# Tuning a minibinder against endoribonuclease L-PSP

An isoleucine juts from a helix of endoribonuclease L-PSP, a protein from Gammaproteobacteria, offering a greasy knob for a binder to close around. A 91-residue minibinder was modelled against this site, and a script chose substitutions to try on the best design so far, called the reference. All structures and binding changes here were computed predictions, not measurements.

Target sequence: MSAQARQSLNNVKAIVEAAGLTVGDIVKTTVFVKDLNDFATVNATYEAFFTEHNATFPARSCVEVARLPKDVKIEIEAIAVRR

Starting binder: RKVRRRRYRVKAGPVEAAKAVVKEYAESIVDGPGVLTAVYDDDDDDDDLGSAIRARMIRREGHLVLIVTARGDDDDDDDDEVEVEVIIEVQ

The two are predicted to dock like this:
Amino acid sequence: MSAQARQSLNNVKAIVEAAGLTVGDIVKTTVFVKDLNDFATVNATYEAFFTEHNATFPARSCVEVARLPKDVKIEIEAIAVRR
Amino acid sequence: RKVRRRRYRVKAGPVEAAKAVVKEYAESIVDGPGVLTAVYDDDDDDDDLGSAIRARMIRREGHLVLIVTARGDDDDDDDDEVEVEVIIEVQ
Repeated sequence: MSAQARQSLNNVKAIVEAAGLTVGDIVKTTVFVKDLNDFATVNATYEAFFTEHNATFPARSCVEVARLPKDVKIEIEAIAVRR
Repeated sequence: RKVRRRRYRVKAGPVEAAKAVVKEYAESIVDGPGVLTAVYDDDDDDDDLGSAIRARMIRREGHLVLIVTARGDDDDDDDDEVEVEVIIEVQ
């Protein structure tokens, strides 16, 4: 779980930075997980990610889903805004 | 309202393809409203249920809004050839 959570967040970072924004510009995340029993691990990875980038934590939703594409354990949607 | 649809073949993983498209669009929309939707279609003949990365960029009233959805997939399929469809809505 932690590797997939880190990978999802790193992919989000790569796209956000390509758009000319930073991790600190992320204002909302939605975390889709296959199994909420992994929540503590997901949360630790998530908090470390934003802390490493000196970013405040965005508003977050976390939901358990029946199945994700490619049967992955986690998918993260992020909304970033530049003013 | 005008929609431009472009299709590219990219020999790179979905992440690298998404980075290139987002960067190009962000640089190209300095002066006006626009919507970029990038959808990476890598399920052309298999049972893939969606793209590893989806990115949508909206510029309105001097704000830039980026919406990114990324799978937590950590396997090594990022060297697959993918077809990129870029939809640019210009006002």

That isoleucine, the target's I15, met the binder's first helix and its third and fourth strands. The fourth strand also paired with a target strand, with backbone hydrogen bonds joining binder L64, L66, V68 and A70 to target R82, A80, A78 and I76, respectively. The binder loop that followed lay against the target's K70 and V72.

## D41S+D46E+L64F

Binder loop residues D41 and D46 had no lasting target contacts, while L64 rested against target L21 and R82. For the D41S+D46E+L64F variant, the interface was predicted to bind better, and it became the reference.

F64 kept the backbone bond to R82, and later models placed it against target A19 and L21. A larger ring may suit that nonpolar patch, but no substitution was tested alone.

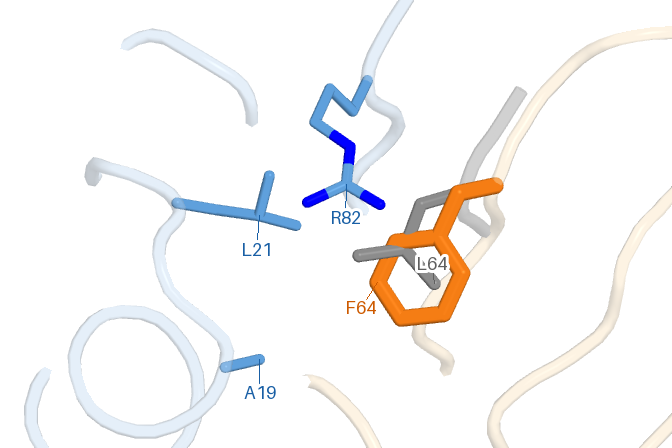
L64F beside target A19, L21 and R82, with the old side chain in gray, the new one in orange and target residues in blue. In every panel, a dashed line is a polar contact in that particular model; the text counts only contacts that most of the models share.

## K19R

K19, on the binder's first helix, lay against target A14 and A18. K19R appeared to impair predicted binding and was dropped.

Arginine kept both contacts and also reached target I15. With charge preserved and no contact lost, the model offered no clear explanation.

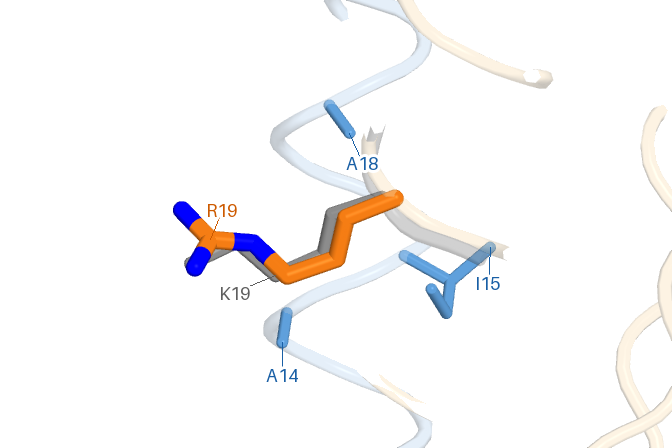
K19R beside target A14, I15 and A18.

## R54A+F64Q+A70S

Binder R54 grazed target E75, F64 paired with R82, and A70 sat against S8 and N11, with backbone bonds to S8 and I76. Introduced into the reference, R54A+F64Q+A70S produced a loss in predicted binding.

The backbone bonds survived and S70 hydrogen-bonded to target N11, but A54 made no lasting contact, and binder V22 lost target I15 and A18. Looser packing between the helices may have outweighed the new bond.

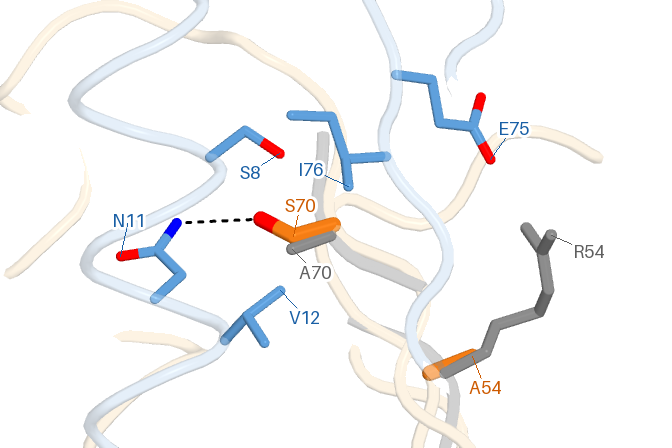
A70S and R54A with target S8, N11, V12, E75 and I76.

## T37I

T37, on the binder's second strand, had no regular contact with the target. T37I rendered the binder more potent in the prediction and was carried forward.

I37 made no such contact either, although binder R71 gained packing against target P69 and E75 and some packing elsewhere was lost. Isoleucine favors strands, so an indirect effect through the binder's fold is plausible.

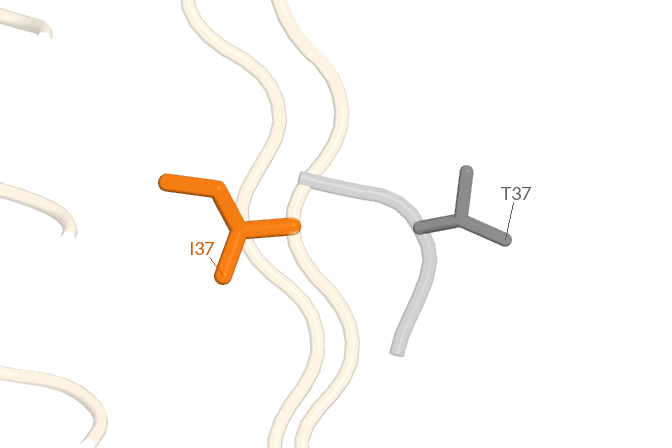
T37I, with no target residue close enough to be drawn.

## A18R+R71Q

The binder's A18 brushed target I15, and its R71 lay along target P69, K70, V72 and E75. For the A18R+R71Q variant, predicted binding was far worse.

The binder could no longer be placed reliably. A long, charged arginine may have crowded I15, though the loss of R71's contacts could also have mattered.

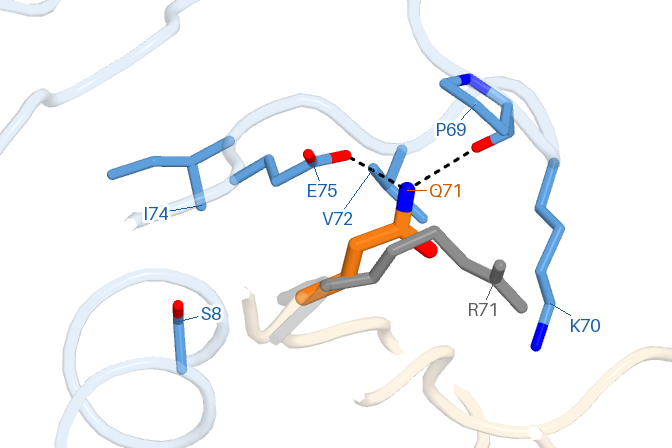
R71Q with target residues including P69, K70, V72 and E75.

## K19R+Y25F

Binder K19 touched target A14 and A18, while Y25, on the same helix, had no steady partner across the interface. K19R+Y25F appeared to have no effect on predicted binding, so the reference stood.

R19 met the same alanines, and F25 stayed out of contact. The earlier cost of K19R may have depended on the surrounding sequence.

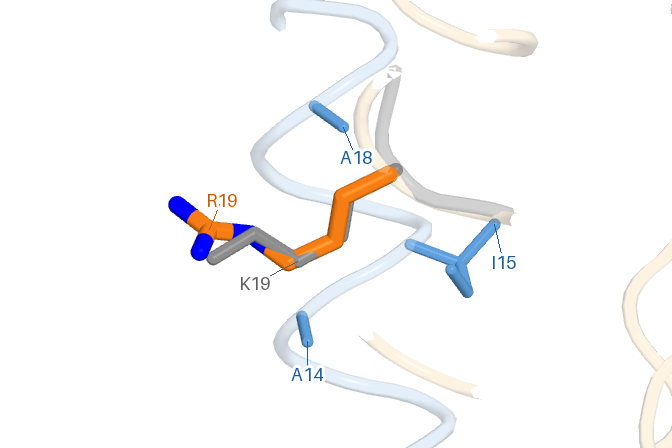
K19R near target A14, I15 and A18.

## K19F+G72F

Binder K19 rested on target A14 and A18, and loop residue G72 shared a backbone hydrogen bond with target I74. Introduced into the reference, K19F+G72F produced a large loss in predicted binding.

F19 retained only target A18. F72 gave up I74 to lie against target Q4 and Q7, and its backbone bonded to S8 while binder A70 lost that bond. The bulky ring may have rerouted the loop, though F19 could share the blame.

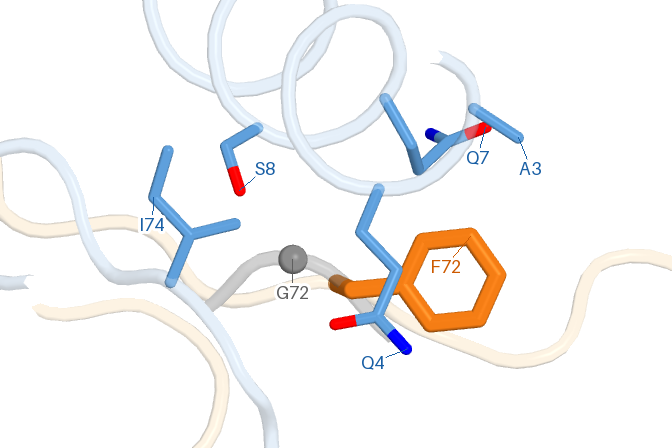
G72F among target A3, Q4, Q7, S8 and I74.

## V68P

V68, midway along the binder's pairing strand, touched target V12 and I15 and made a backbone bond to A78. V68P left the binder neither more nor less potent in the model and was not kept.

P68 nestled against I15 and A78 and retained a backbone bond to A78, presumably through its carbonyl, since proline has no amide hydrogen. Proline often disrupts strands, but its nonpolar ring may have compensated here.

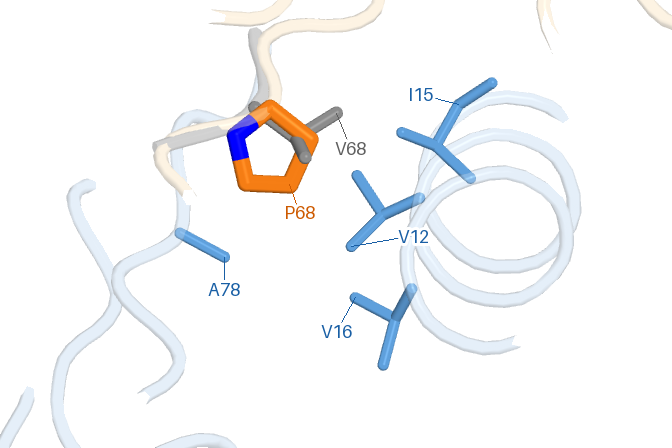
V68P beside target V12, I15, V16 and A78.

## S41G+G72A

Binder S41 only skimmed target K70, while G72 bonded to the backbone of target I74. For the S41G+G72A variant, the interface was predicted to bind no differently.

G41 had no lasting contact, and A72 traded I74 for packing against target Q4 and Q7. The I74 bond therefore seemed replaceable.

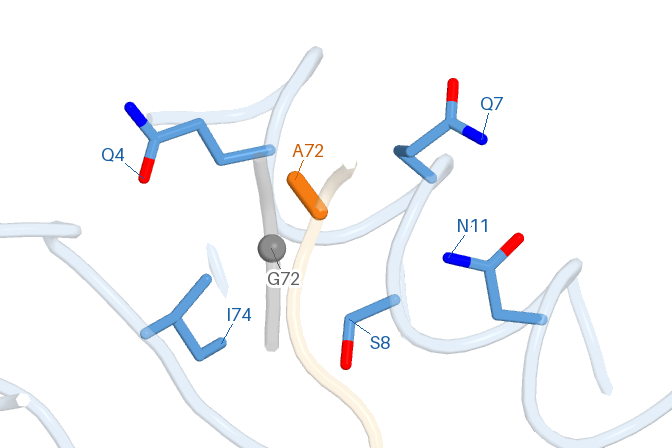
G72A with target Q4, Q7, S8, N11 and I74.

## K19R+D73A

Binder K19 contacted target A14 and A18, and loop residue D73 leaned on target V72. K19R+D73A appeared to leave predicted binding unchanged.

R19 preserved the alanine contacts, while A73 left V72 and only grazed target A3, Q4 and Q7. This suggested that the aspartate was not essential.

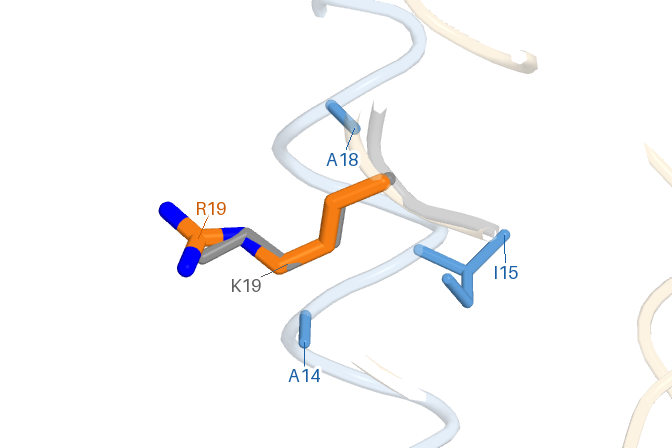
K19R alongside target A14, I15 and A18.

## T69N+D73F

Binder T69, on the pairing strand, touched target E75, and D73 touched target V72. Introduced into the reference, T69N+D73F produced no net change in predicted binding.

N69 hydrogen-bonded to target E75 and E77, F73 met target Q7, and binder R54 formed a salt bridge with E75. Such polar bonds compete with water, which may explain why they brought no gain.

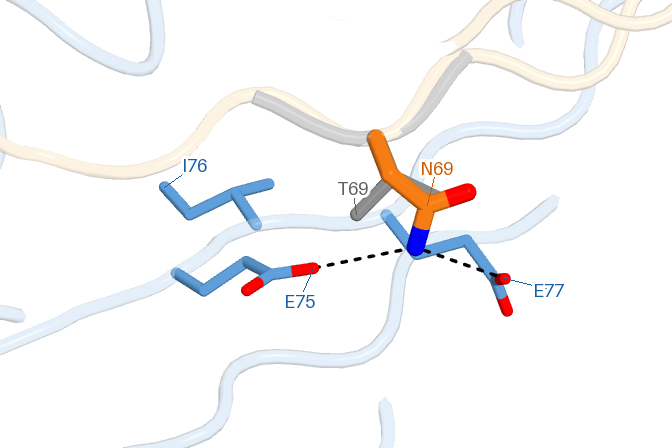
T69N beside target E75, I76 and E77.

## L66R

Binder L66 tucked against target V16 and L21, with its backbone paired to A80. L66R rendered the binder far less potent in the prediction.

No dependable bound arrangement emerged. The likely cause was a charge forced into a hydrophobic patch, where arginine would shed water without finding an acidic partner.

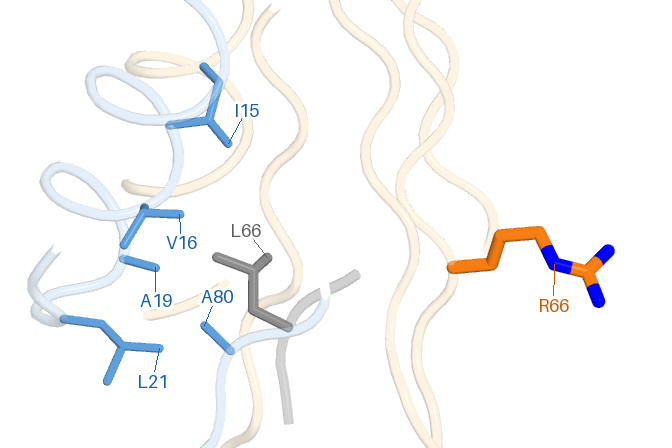
L66R, laid onto the reference's pose, with target I15, V16, A19, L21 and A80.

## L66M+T69S

In the reference, binder L66 met target V16 and L21, and T69 met E75. For the L66M+T69S variant, predicted binding was about the same.

M66 kept the A80 backbone bond and settled against target I15, V16 and A19, while S69 hydrogen-bonded to E75. Set beside L66R, this suggested that position 66 could change shape provided it stayed nonpolar.

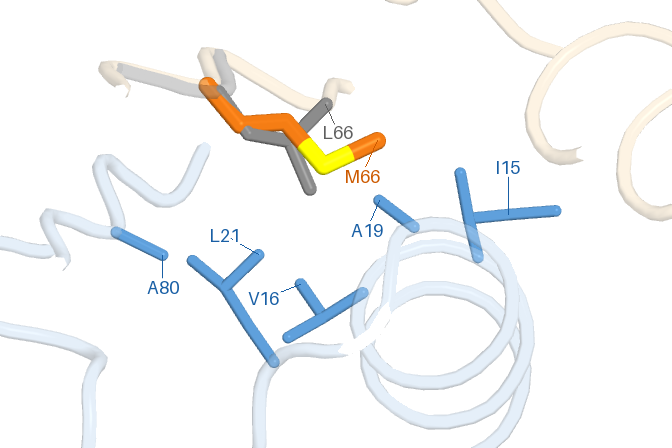
L66M among target I15, V16, A19, L21 and A80.

## V22Y+F64W+R71H

Binder V22 fitted against target I15, A18 and A19, F64 covered A19 and L21, and R71 lay along P69, K70, V72 and E75. V22Y+F64W+R71H appeared to impair predicted binding severely.

The modelled complex was too uncertain to read. Larger side chains at 22 and 64 may have crowded each other around target A19, but their effects could not be separated from that of R71H.

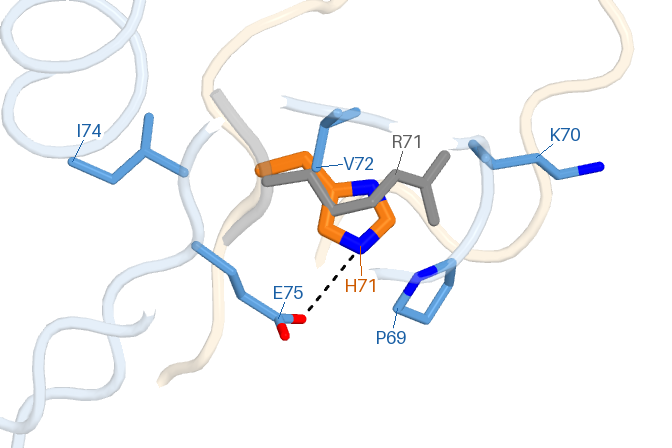
R71H with target P69, K70, V72, I74 and E75.

## V22F

The binder's V22 sat where the two helices met, touching target I15, A18 and A19. Introduced into the reference, V22F produced a loss in predicted binding.

F22 held on to I15 but lost both alanines. Alanines let helices approach closely, and an aromatic ring was probably too large for that gap.

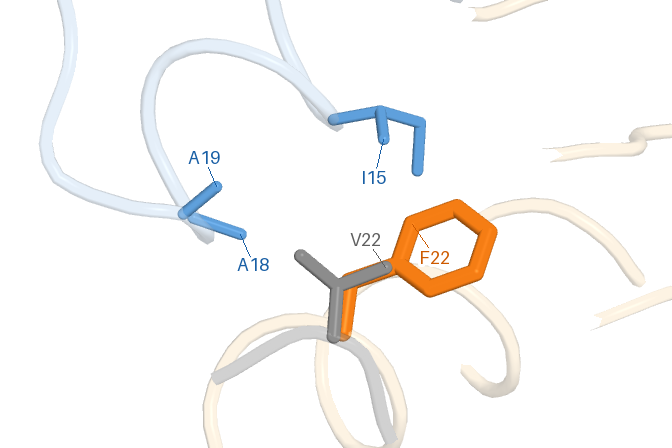
V22F beside target I15, A18 and A19.

## F64D+V68R

Binder F64 lay on target A19 and L21, and V68 on V12 and I15. F64D+V68R rendered the binder far less potent in the model.

There was no trustworthy placement to inspect. Both substitutions aimed charges at nonpolar surface, a likely cause of the loss, though neither was isolated.

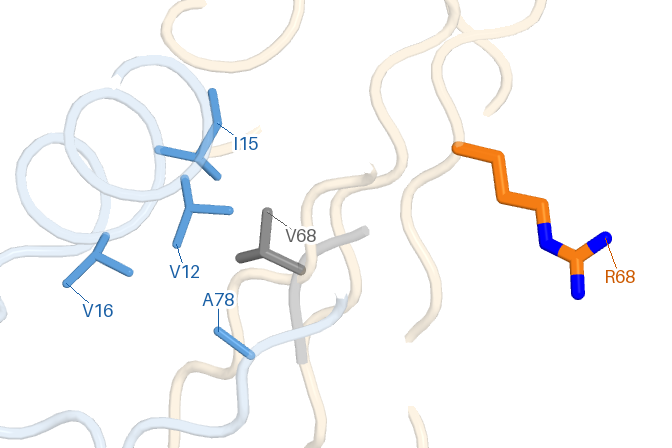
V68R, laid onto the reference's pose, with target V12, I15, V16 and A78.

## H63L+D73V

Binder H63, early in the pairing strand, touched target R83, and D73 rested on target V72. For the H63L+D73V variant, the interface was predicted to bind better, making this the new reference.

L63 reached target V81 as well as R83. Binder V73 and R71 made backbone hydrogen bonds to target N11, T69 bonded to E77, and G72 released I74. The added nonpolar contact, the rearranged loop or both may have helped.

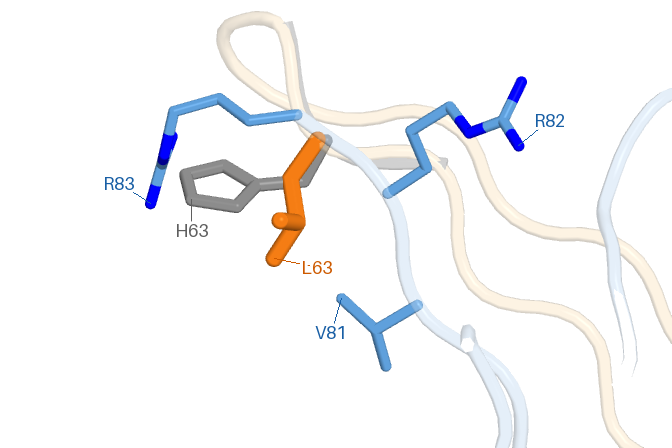
H63L beside target V81, R82 and R83.

## K19R+D42A+G72A

Binder K19 still touched target A14 and A18, D42 had no lasting contact, and G72 now only brushed target Q4, Q7, S8 and N11. K19R+D42A+G72A appeared to impair predicted binding and was set aside.

R19 kept its partners and A42 gained none. A72 pressed against Q4 and Q7 and bonded to S8, while binder A70 and V73 lost their backbone bonds to S8 and N11, respectively. G72A had been tolerated in an earlier combination, so the rearranged loop may have depended more on glycine, although K19R could also have contributed.

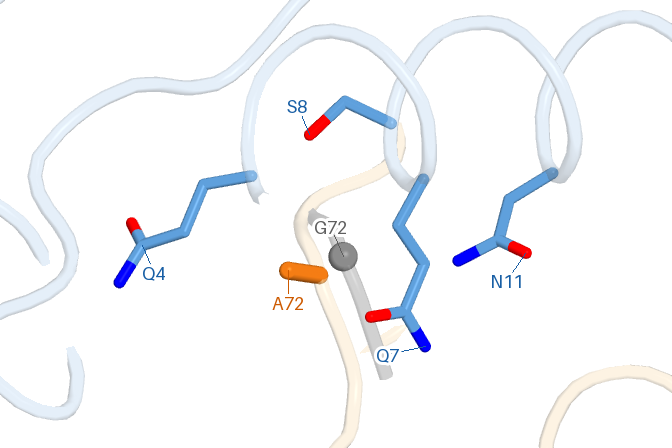
G72A with target Q4, Q7, S8 and N11.

## The final design

The best design overall was the H63L+D73V variant, which carried T37I+D41S+D46E+H63L+L64F+D73V relative to the start. It was predicted to bind far better than the starting binder, with a confidently modelled interface.

Final sequence: RKVRRRRYRVKAGPVEAAKAVVKEYAESIVDGPGVLIAVYSDDDDEDDLGSAIRARMIRREGLFVLIVTARGVDDDDDDDEVEVEVIIEVQ

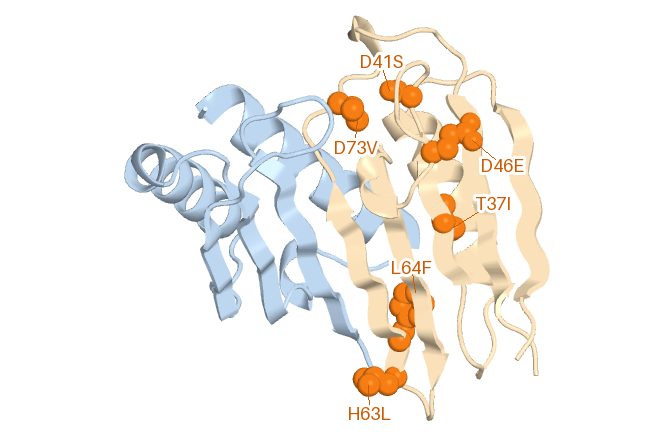
The final complex, with the target in pale blue, the binder in pale orange and side chains that differ from the start as orange spheres.

## What this target wants

The predictions favored a binder strand paired with the target's backbone from I76 to R82, turning nonpolar side chains toward V12, I15, V16, A19 and L21. On the binder, that meant phenylalanine at 64, leucine or methionine at 66, and valine or even proline at 68. A compact valine at binder position 22 suited the close approach of the helices, and lysine was the safest choice at 19.

At the edges, the best-predicted binder combined L63 against target V81 with a loop containing G72 and V73 near target N11, and it benefited from I37 away from the interface. Binder position 69 accepted threonine, serine or asparagine opposite target E75 and E77, though extra hydrogen bonds did not reliably improve predicted binding.

The predictions argued most directly against arginine at binder position 66 and an aromatic ring at 22. Combined substitutions also cautioned against charge at 18, 64 or 68, bulk at 72, and replacing R71. Around the target's I15, they favored side chains that were nonpolar and small enough to fit snugly.